Binder variants against a replication initiator domain

The target was the N-terminal domain of a replication initiator A protein from Eubacteriales, a family that helps start DNA copying.
Target sequence: MRDPLYFYEDESYEADENAILIPKELVFTEAFAKLPGDAQILYFVMLEYLNDAEEKGWIDEEGKLYIEFPIQEIMNLLHCSERKAIRLLEELDEQKGLGLIKKKTQGGKKPNRLYLKPLAKVLKELKEK
The binder was a minibinder of 63 residues.
Starting binder sequence: MKYELEAIESFLKKLAEVPPDAYLFEYVKKTDGEVYVFFSVIFLLGGKWYRFQIQGTYKEPEE

Structure prediction before any mutation:
Amino acid sequence: MRDPLYFYEDESYEADENAILIPKELVFTEAFAKLPGDAQILYFVMLEYLNDAEEKGWIDEEGKLYIEFPIQEIMNLLHCSERKAIRLLEELDEQKGLGLIKKKTQGGKKPNRLYLKPLAKVLKELKEK
Amino acid sequence: MKYELEAIESFLKKLAEVPPDAYLFEYVKKTDGEVYVFFSVIFLLGGKWYRFQIQGTYKEPEE
């Protein structure tokens, strides 16, 4: 594993093969900027999960990509309580929060599917009412 | 103008306050009279390093 405190000869100014690119327009969106930092980081990690979704077979019946991110995994990632992890998901959720993600419950004991919406699409939906 | 770069820096500083270890750095490259500014934040989360980079370009004002 490479030490992130150093630049290596094969690293490029244009792109980091291991970096998740964040559109700067997201930074300038007031609604996103008002989210707690923990919620913002969770969303960014979800974007990384989405990059691997196709490889992991996280493709629904309509060809849409989703991710699986169980509450316990969020708790371990952020060193937070279950209550905090649920609250962070609610901040991102379509029904209770900004609508950056949409949770789809699968019947039985199957894991929930989390669908990510680009912020630009969310902003468009908010303007359309 | 200068407010765009300040806003990006402020946003990244907010993220860097989220534990655990986080590092913020800036990389600048000049090509054909244009300046490309990249901001990166690196987090150690759950034993894994995450690197997020703000995407964009910026033309340097003449001085």
């Amino acid at each position: 594993m490479r030490d992130p405190l150093y630049f290596y000869e094969d690293e490029s100014y244009e792109a980091d093969e291991n970096a998740i690119l964040i559109p700067k327009e997201l930074v300038f969106t007031e609604a996103f900027a008002k989210l707690p930092g923990d919620a913002q980081i969770l969303y960014f990690v979800m974007l990384e999960y989405l990059n691997d979704a196709e490889e992991k077979g996280w493709i629904d019946e309509e060809g849409k990509l989703y991710i699986e991110f169980p509450i316990q995994e969020i708790m371990n990632l952020l060193h937070c309580s279950e209550r905090k992890a649920i609250r962070l998901l609610e901040e991102l959720d379509e029904q209770k929060g900004l609508g950056l993600i949409k949770k789809k419950t699968q019947g039985g004991k199957k894991p929930n599917r989390l669908y990510l919406k680009p912020l630009a699409k969310v902003l468009k939906e908010l303007k359309e009412k | 103008m200068k407010y765009e770069l300040e806003a990006i820096e402020s946003f990244l500083k907010k993220l860097a306050e989220v534990p655990p270890d986080a590092y913020l750095f800036e990389y600048v490259k000049k090509t054909d009279g244009e300046v490309y500014v990249f901001f990166s934040v690196i987090f150690l989360l759950g034993g894994k390093w995450y690197r997020f980079q703000i995407q964009g370009t910026y033309k340097e004002p003449e001085e």

The site on the target was a loop running from Asn18 to Ile22, followed by helices that presented Lys24, Val27, Phe28, Phe32, Gln40, Ile41, Phe44 and Glu48. Most of this surface was greasy, with charged residues at its edges. The starting binder covered it with one helix and a sheet. From the helix, Glu4, Ala7 and Ile8 met target Phe28, Phe11 sat among Val27, Phe32, Gln40 and Phe44, and Leu15 and Val18 reached Ile41. From the third strand, Arg51 and Gln53 paired backbone to backbone with target Ile20 and Ile22, while Phe52 and Ile54 rested on the greasy side chains nearby. Structures and changes in binding alike came from a structure prediction model, and nothing here was measured. Each variant was compared with the parent, meaning the best design up to that point.

Bearing the Ser40 to Asn swap, the binder was predicted to bind the target with about unchanged strength, so the parent stayed as it was. Residue 40, on the second strand, had no steady contact with the target as Ser and none as Asn. Both side chains are small and polar, which probably explains the flat result. A few contacts shifted elsewhere: Ile54 gained Val27, while Glu4 no longer packed against Lys24.

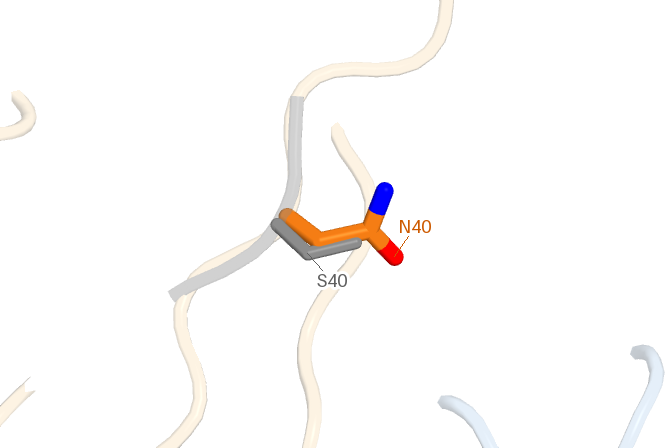
Close-up of Ser40 to Asn, with the old side chain gray, the new one orange and target residues blue; no target residue is close enough to be drawn. Only one of the repeated predictions is pictured each time, with dashes for its possible hydrogen bonds; only those that persist from model to model count as bonds in the text.

The next variant carried Phe43 to Ile and Phe52 to Tyr. Predicted binding to the target was reduced, tentatively, and the parent was kept. In the parent, Phe43 on the second strand lay against target Ile41, and Phe52 on the third strand lay against Ile20, Ile22 and Phe44. The model gave no trustworthy placement for the variant, so its new contacts could not be read. Tyr brings a polar hydroxyl to a greasy patch, which may have hurt, but the two swaps were not separated.

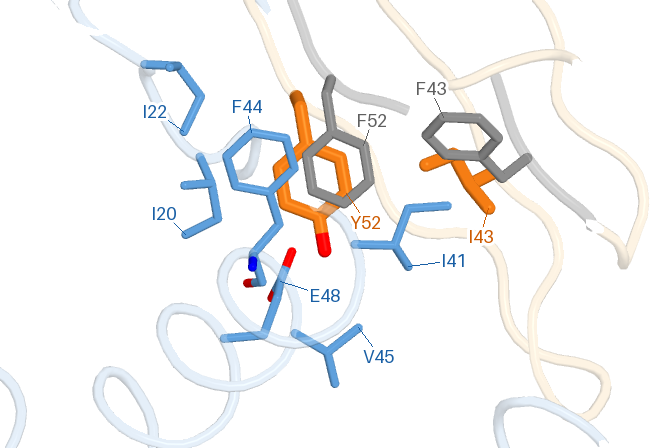
Close-up of Phe43 to Ile and Phe52 to Tyr, with target residues Ile20, Ile22, Ile41, Phe44, Val45 and Glu48.

Relative to the parent, Phe11 to Leu together with Tyr27 to Arg made the predicted interaction with the target weaker, and neither swap was carried forward. Phe11, on the helix, had filled a pocket lined by target Val27, Phe32, Gln40 and Phe44. Tyr27, on the first strand, had only grazed Tyr13. The variant's pose was too uncertain to compare contacts. Leu is smaller than Phe and lacks its ring, so a less well filled pocket is a plausible cause, though Arg27 could have contributed.

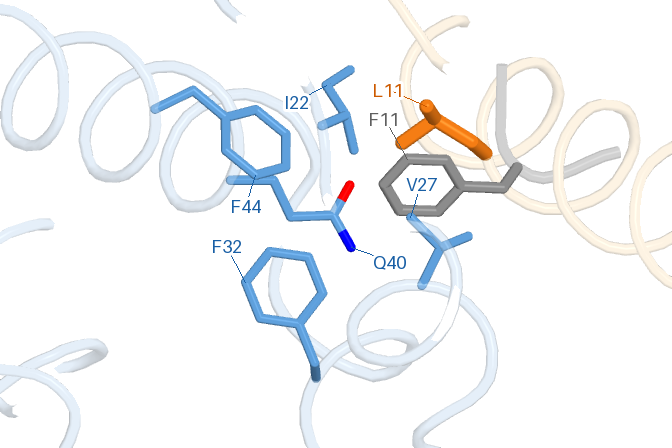
Close-up of Phe11 to Leu, with target residues Ile22, Val27, Phe32, Gln40 and Phe44.

Bearing the Gln53 to Trp swap, the binder was predicted to bind the target less strongly, and the parent stood. Gln53, on the third strand, had paired through its backbone with target Ile20 and Ile22 and had rested its side chain on Leu21. No dependable pose came back for Trp53. As this was a single swap, the loss belongs to it, and the much larger side chain may have been hard to fit beside the paired strand.

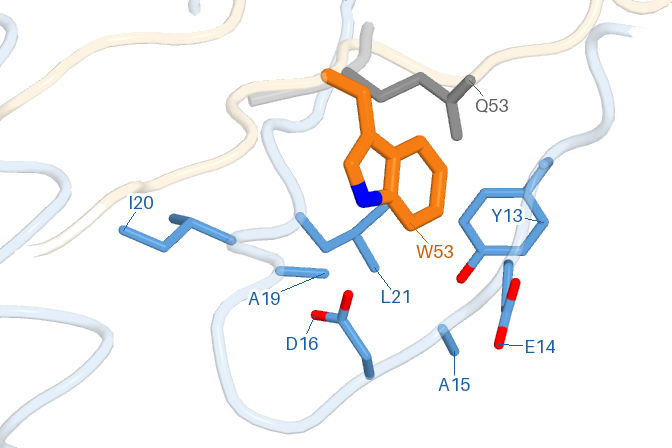
Close-up of Gln53 to Trp, with target residues Tyr13, Glu14, Ala15, Asp16, Ala19, Ile20 and Leu21.

A variant with Ile8 to Met and Ile54 to Leu followed. Its predicted binding to the target was reduced, tentatively, and the parent remained. Ile8, on the helix, had touched target Phe28, and Ile54, on the third strand, had touched Ile22 and Lys24. All four side chains are greasy, so polarity does not explain the loss. The shapes differ, but without a reliable pose the cause stayed open.

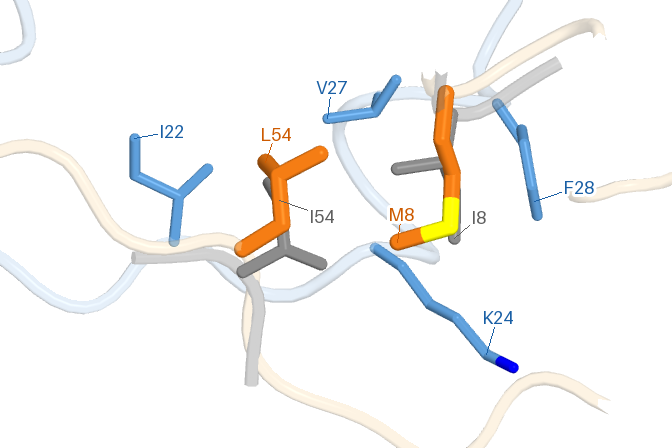
Close-up of Ile8 to Met and Ile54 to Leu, with target residues Ile22, Lys24, Val27 and Phe28.

Relative to the parent, Phe52 to Leu made the predicted interaction with the target stronger, and this variant became the new parent. Leu52 kept the neighbors Phe52 had on the target: Ile20, Ile22 and Phe44. Contacts from Tyr23, Phe25 and Lys29 on the first strand to the target's Leu5, Phe7 and Tyr13 were lost. The gain is therefore not a matter of more contact. A smaller greasy side chain may simply have suited this patch better than an aromatic ring.

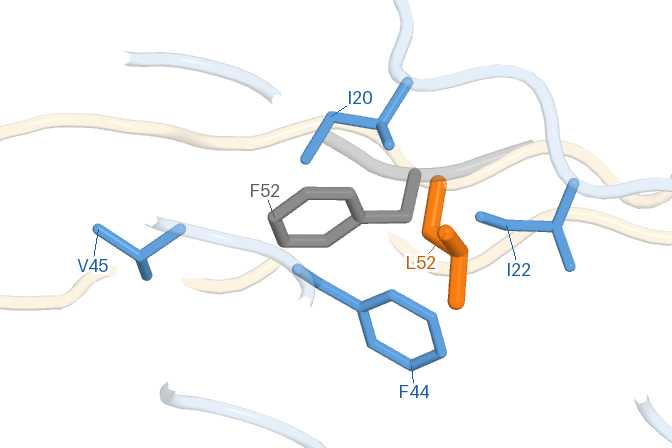
Close-up of Phe52 to Leu, with target residues Ile20, Ile22, Phe44 and Val45.

Bearing the Glu26 to Lys and Gly56 to Tyr swaps, the binder was predicted to bind the target much more strongly, and both were carried forward. Residue 26, on the first strand, had no steady target contact before or after. Gly56, near the end of the third strand, had none either, but Tyr56 packed against target Lys24. Ile8 also gained Val27, while Glu4 lost its packing and salt bridge with Lys24 and kept only Phe28. The new ring against Lys24 is a likely contributor, but the swaps were never tested apart.

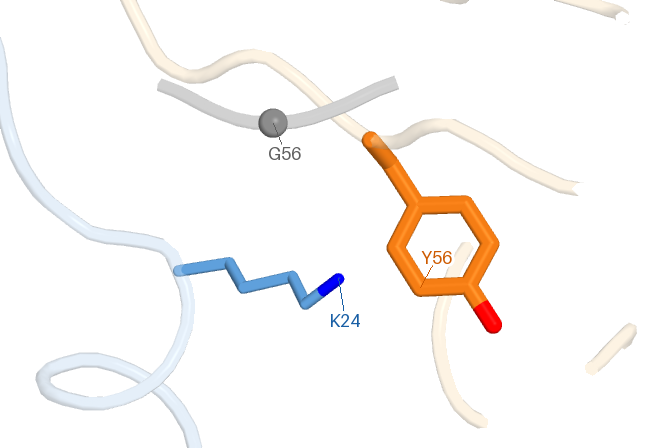
Close-up of Gly56 to Tyr, with target residue Lys24.

Next came Glu4 to Asp with Phe43 to His. Predicted binding to the target was reduced, tentatively, and the parent was unchanged. Asp4 still reached Phe28, but His43 only skimmed Ile41, where Phe43 had packed properly. Pro19 let go of Ile41, and Lys48 lost its salt bridge with target Glu48, despite new contacts from Phe11, Lys14 and Leu15. His is more polar than Phe and probably less at home against Ile41, though Asp4 cannot be ruled out as a cause.

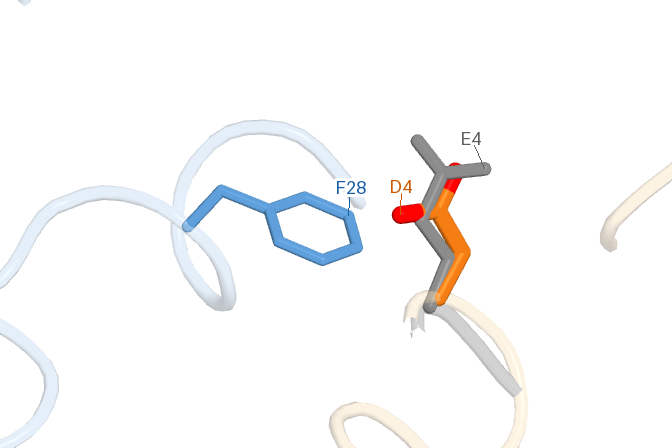
Close-up of Glu4 to Asp, with the old binder laid onto the new pose and target residue Phe28.

Relative to the parent, Ile8 to Val together with Leu15 to Tyr made the predicted interaction with the target much weaker, and both were dropped. Ile8 had packed on target Val27 and Phe28, and Leu15, further along the helix, on Gln40, Ile41 and Phe44. The model could not settle on a pose. Tyr is bulkier and more polar than Leu and may not have fitted among those residues, but the shortened side chain at 8 was changed at the same time.

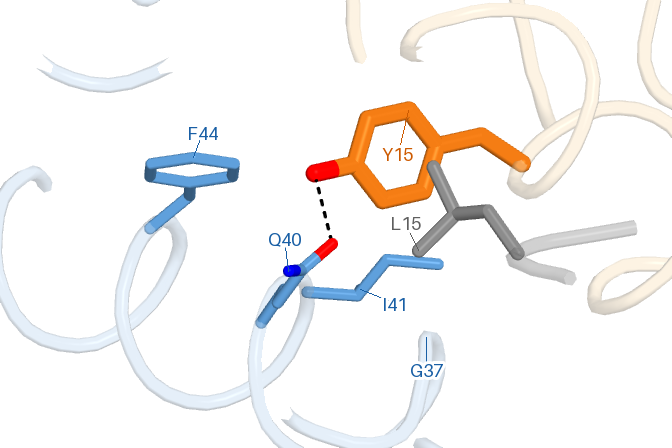
Close-up of Leu15 to Tyr, with target residues Gly37, Gln40, Ile41 and Phe44.

Bearing the Val18 to Met and Leu52 to Ala swaps, the binder was predicted to bind the target much less strongly, so the parent held. Val18, on the helix, had lain against target Gly37, Asp38 and Ile41, and Leu52 against Ile20 and Phe44. The variant had no pose clear enough to read. Ala offers far less greasy surface than Leu, which may account for part of the loss, with the share due to Met18 unknown.

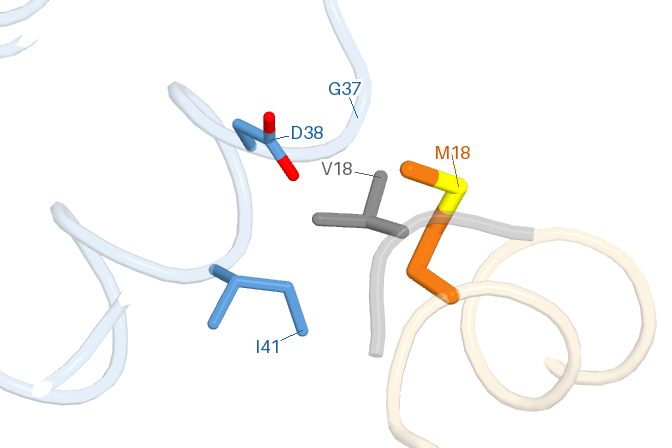
Close-up of Val18 to Met, with target residues Gly37, Asp38 and Ile41.

The following variant changed Gly46 to Trp. Predicted binding to the target was much reduced, tentatively, and the parent was retained. Gly46, in a loop, had just brushed target Leu77, whereas Trp46 packed on both Asn76 and Leu77. Phe11 gained Gln40, and Lys48 stopped packing on Glu48. The added contact did not translate into better predicted binding. Putting a very large side chain where there had been none may have carried a cost that the contacts do not show.

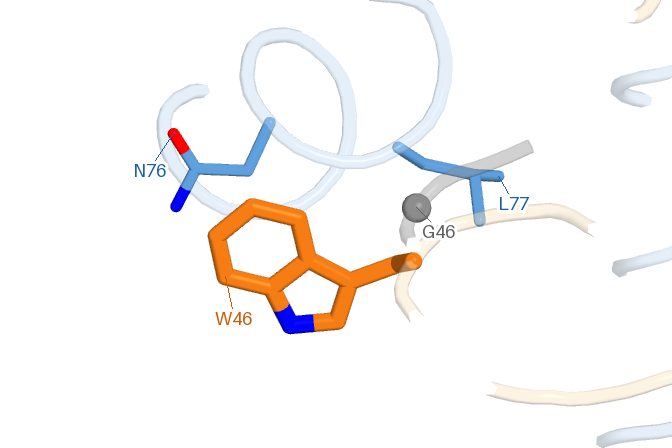
Close-up of Gly46 to Trp, with target residues Asn76 and Leu77.

Relative to the parent, Glu4 to Leu with Gln53 to Ile made the predicted interaction with the target much weaker, and neither was kept. Glu4 had packed on target Phe28, and Gln53 had paired by backbone with Ile20 and Ile22 while resting on Leu21. No firm pose was found. Both swaps traded a polar side chain for a greasy one, and that loss of polarity may have mattered, but the variant does not show at which position.

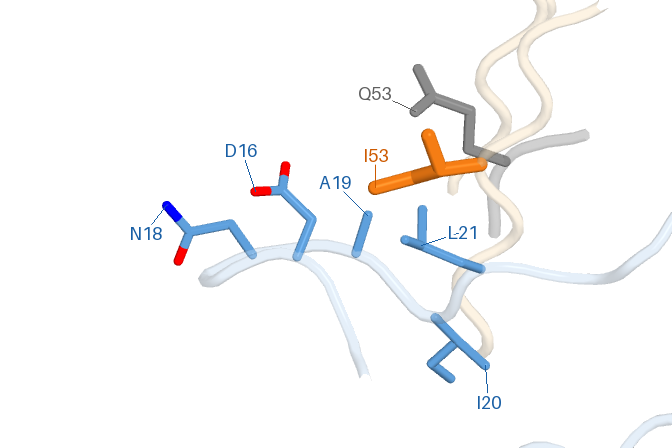
Close-up of Gln53 to Ile, with the variant laid onto the earlier design's pose and target residues Asp16, Asn18, Ala19, Ile20 and Leu21.

Bearing the Phe11 to Ala and Lys14 to Glu swaps, the binder was predicted to bind the target much less strongly, and the parent carried on. Phe11 had packed on target Val27, Phe32 and Phe44. Lys14, one turn along the helix, had used its side chain to hydrogen bond with the backbone of Ala33 and Leu35. The variant's pose was unresolved. Ala removes nearly all of the greasy bulk at 11 and Glu reverses the charge at 14, so either or both could have caused the loss.

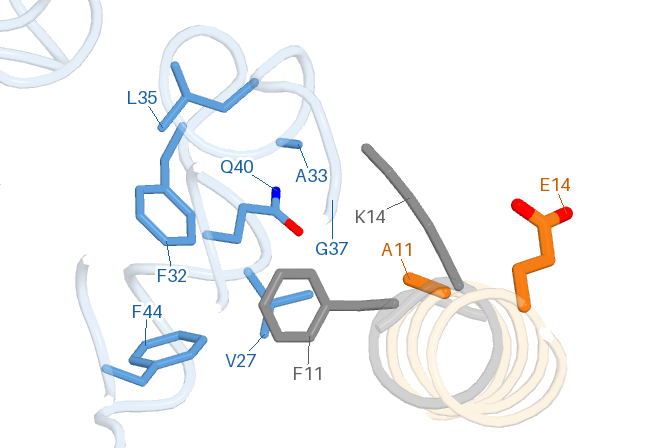
Close-up of Phe11 to Ala and Lys14 to Glu, with the variant laid onto the earlier design's pose and target residues Val27, Phe32, Ala33, Leu35, Gly37, Gln40 and Phe44.

Then Glu4 to Gly was combined with Leu52 to Phe, which restored the starting residue at 52. Predicted binding to the target was much reduced, tentatively, and the parent stayed. Gly4 hardly met Phe28. Phe52 touched Ile20, Ile22, Ile41 and Phe44, a wider reach than Leu52 had. Meanwhile Ile8 lost Val27 and Leu15 lost Gln40. Gly has no side chain to cover Phe28, a possible reason for the drop, though the return of Phe52 may have weighed as well.

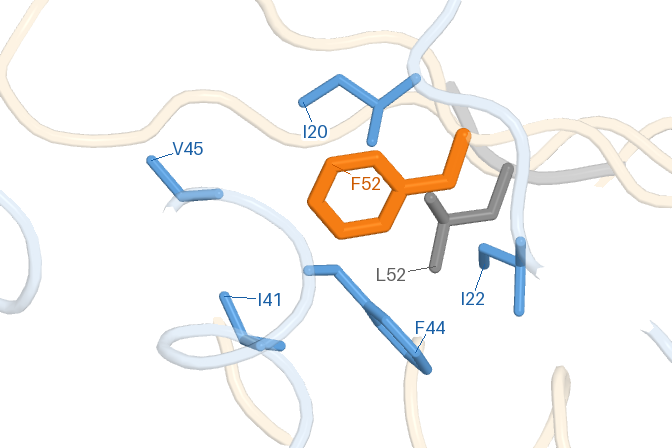
Close-up of Leu52 to Phe, with target residues Ile20, Ile22, Ile41, Phe44 and Val45.

Relative to the parent, Pro19 to Asn made the predicted interaction with the target weaker, and the swap was left behind. Pro19, in the loop after the helix, had packed on target Ile41, while Asn19 had no steady contact. Val18 also lost Asp38, and Lys48 lost its packing on Glu48. Asn is polar and so a poorer partner for Ile41, which probably explains at least part of the result.

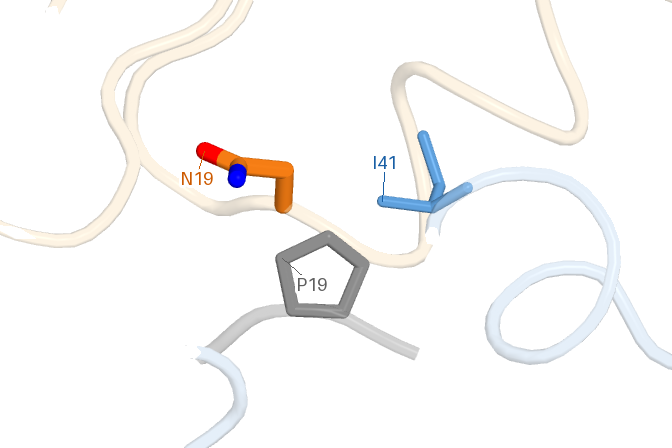
Close-up of Pro19 to Asn, with target residue Ile41.

Bearing the Ala7 to Gln and Arg51 to His swaps, the binder was predicted to bind the target more strongly, and the pair entered the parent. Gln7, on the helix, packed on Phe28 as Ala7 had. His51, on the third strand, kept the contact with target Ala19 and the backbone pairing with Ile20, and added Asn18. Ile8 gave up Val27. The extra contact at Asn18 may have helped, but how much each swap contributed is unknown.

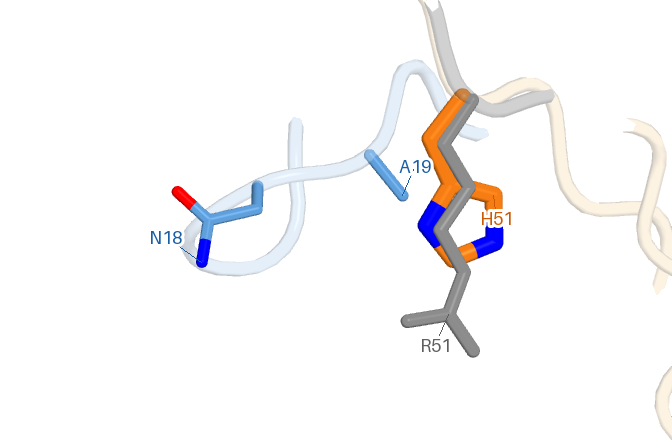
Close-up of Arg51 to His, with target residues Asn18 and Ala19.

Another variant joined Gln55 to Glu with Glu60 to Lys. Predicted binding to the target was reduced, tentatively, and the parent was not replaced. Residue 55, on the third strand, stayed at the margin of Lys24 with either side chain, and residue 60, in the tail, touched nothing steadily in either form. Leu52 lost Ile22, while His51 gained a hydrogen bond and packing with target Asp16. These contacts do not explain the drop.

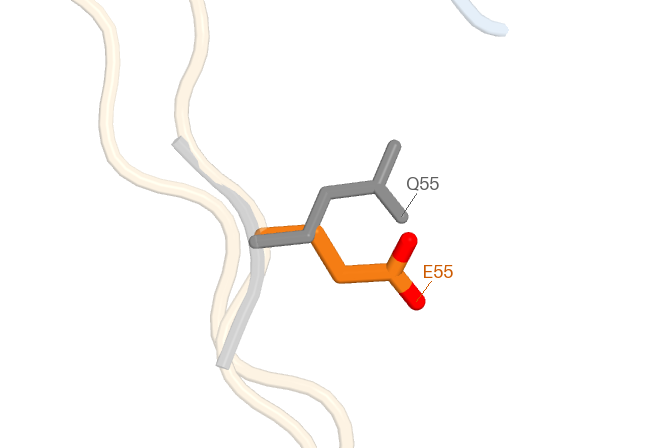
Close-up of Gln55 to Glu, with the old binder laid onto the new pose; no target residue is close enough to be drawn.

The best design overall was therefore the parent carrying Ala7 to Gln, Glu26 to Lys, Arg51 to His, Phe52 to Leu and Gly56 to Tyr. It was predicted to bind far more strongly than the starting binder.
Final binder sequence: MKYELEQIESFLKKLAEVPPDAYLFKYVKKTDGEVYVFFSVIFLLGGKWYHLQIQYTYKEPEE

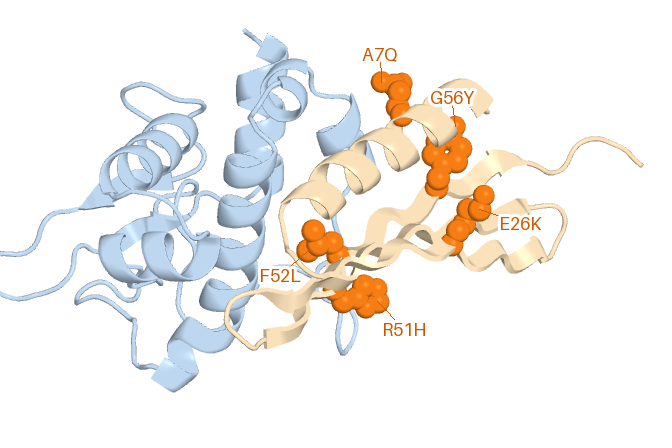
The whole final complex, with the target pale blue, the binder pale orange and the side chains that differ from the start shown as orange spheres.

Taken together, the predictions favor a binder that lays a greasy helix face and a paired strand across this target. On the helix, Phe11 covers Val27, Phe32 and Phe44, Leu15 and Val18 cover the area around Ile41, and Ile8 covers Phe28. Every replacement tried at these four positions came with weaker predicted binding, though always alongside a second swap, so keeping them is prudent rather than proven. The same caution applies to Glu4, Lys14, Phe43 and Ile54.

The evidence is firmer where a swap was tested alone. Position 52 favors Leu over Phe against Ile20, Ile22 and Phe44, and the paired variants with Tyr, Ala or a return to Phe all did worse. Position 53 favors Gln over Trp beside the backbone pairing, position 19 favors Pro over Asn against Ile41, and position 46 favors Gly over Trp. Tyr56 against Lys24 and His51 near Asn18 look useful, but each arrived with a partner. What the predictions advise against is large aromatic bulk at 46 or 53 and a polar side chain at 19. They also warn against counting contacts as success, since Trp46 gained contact and still fared much worse.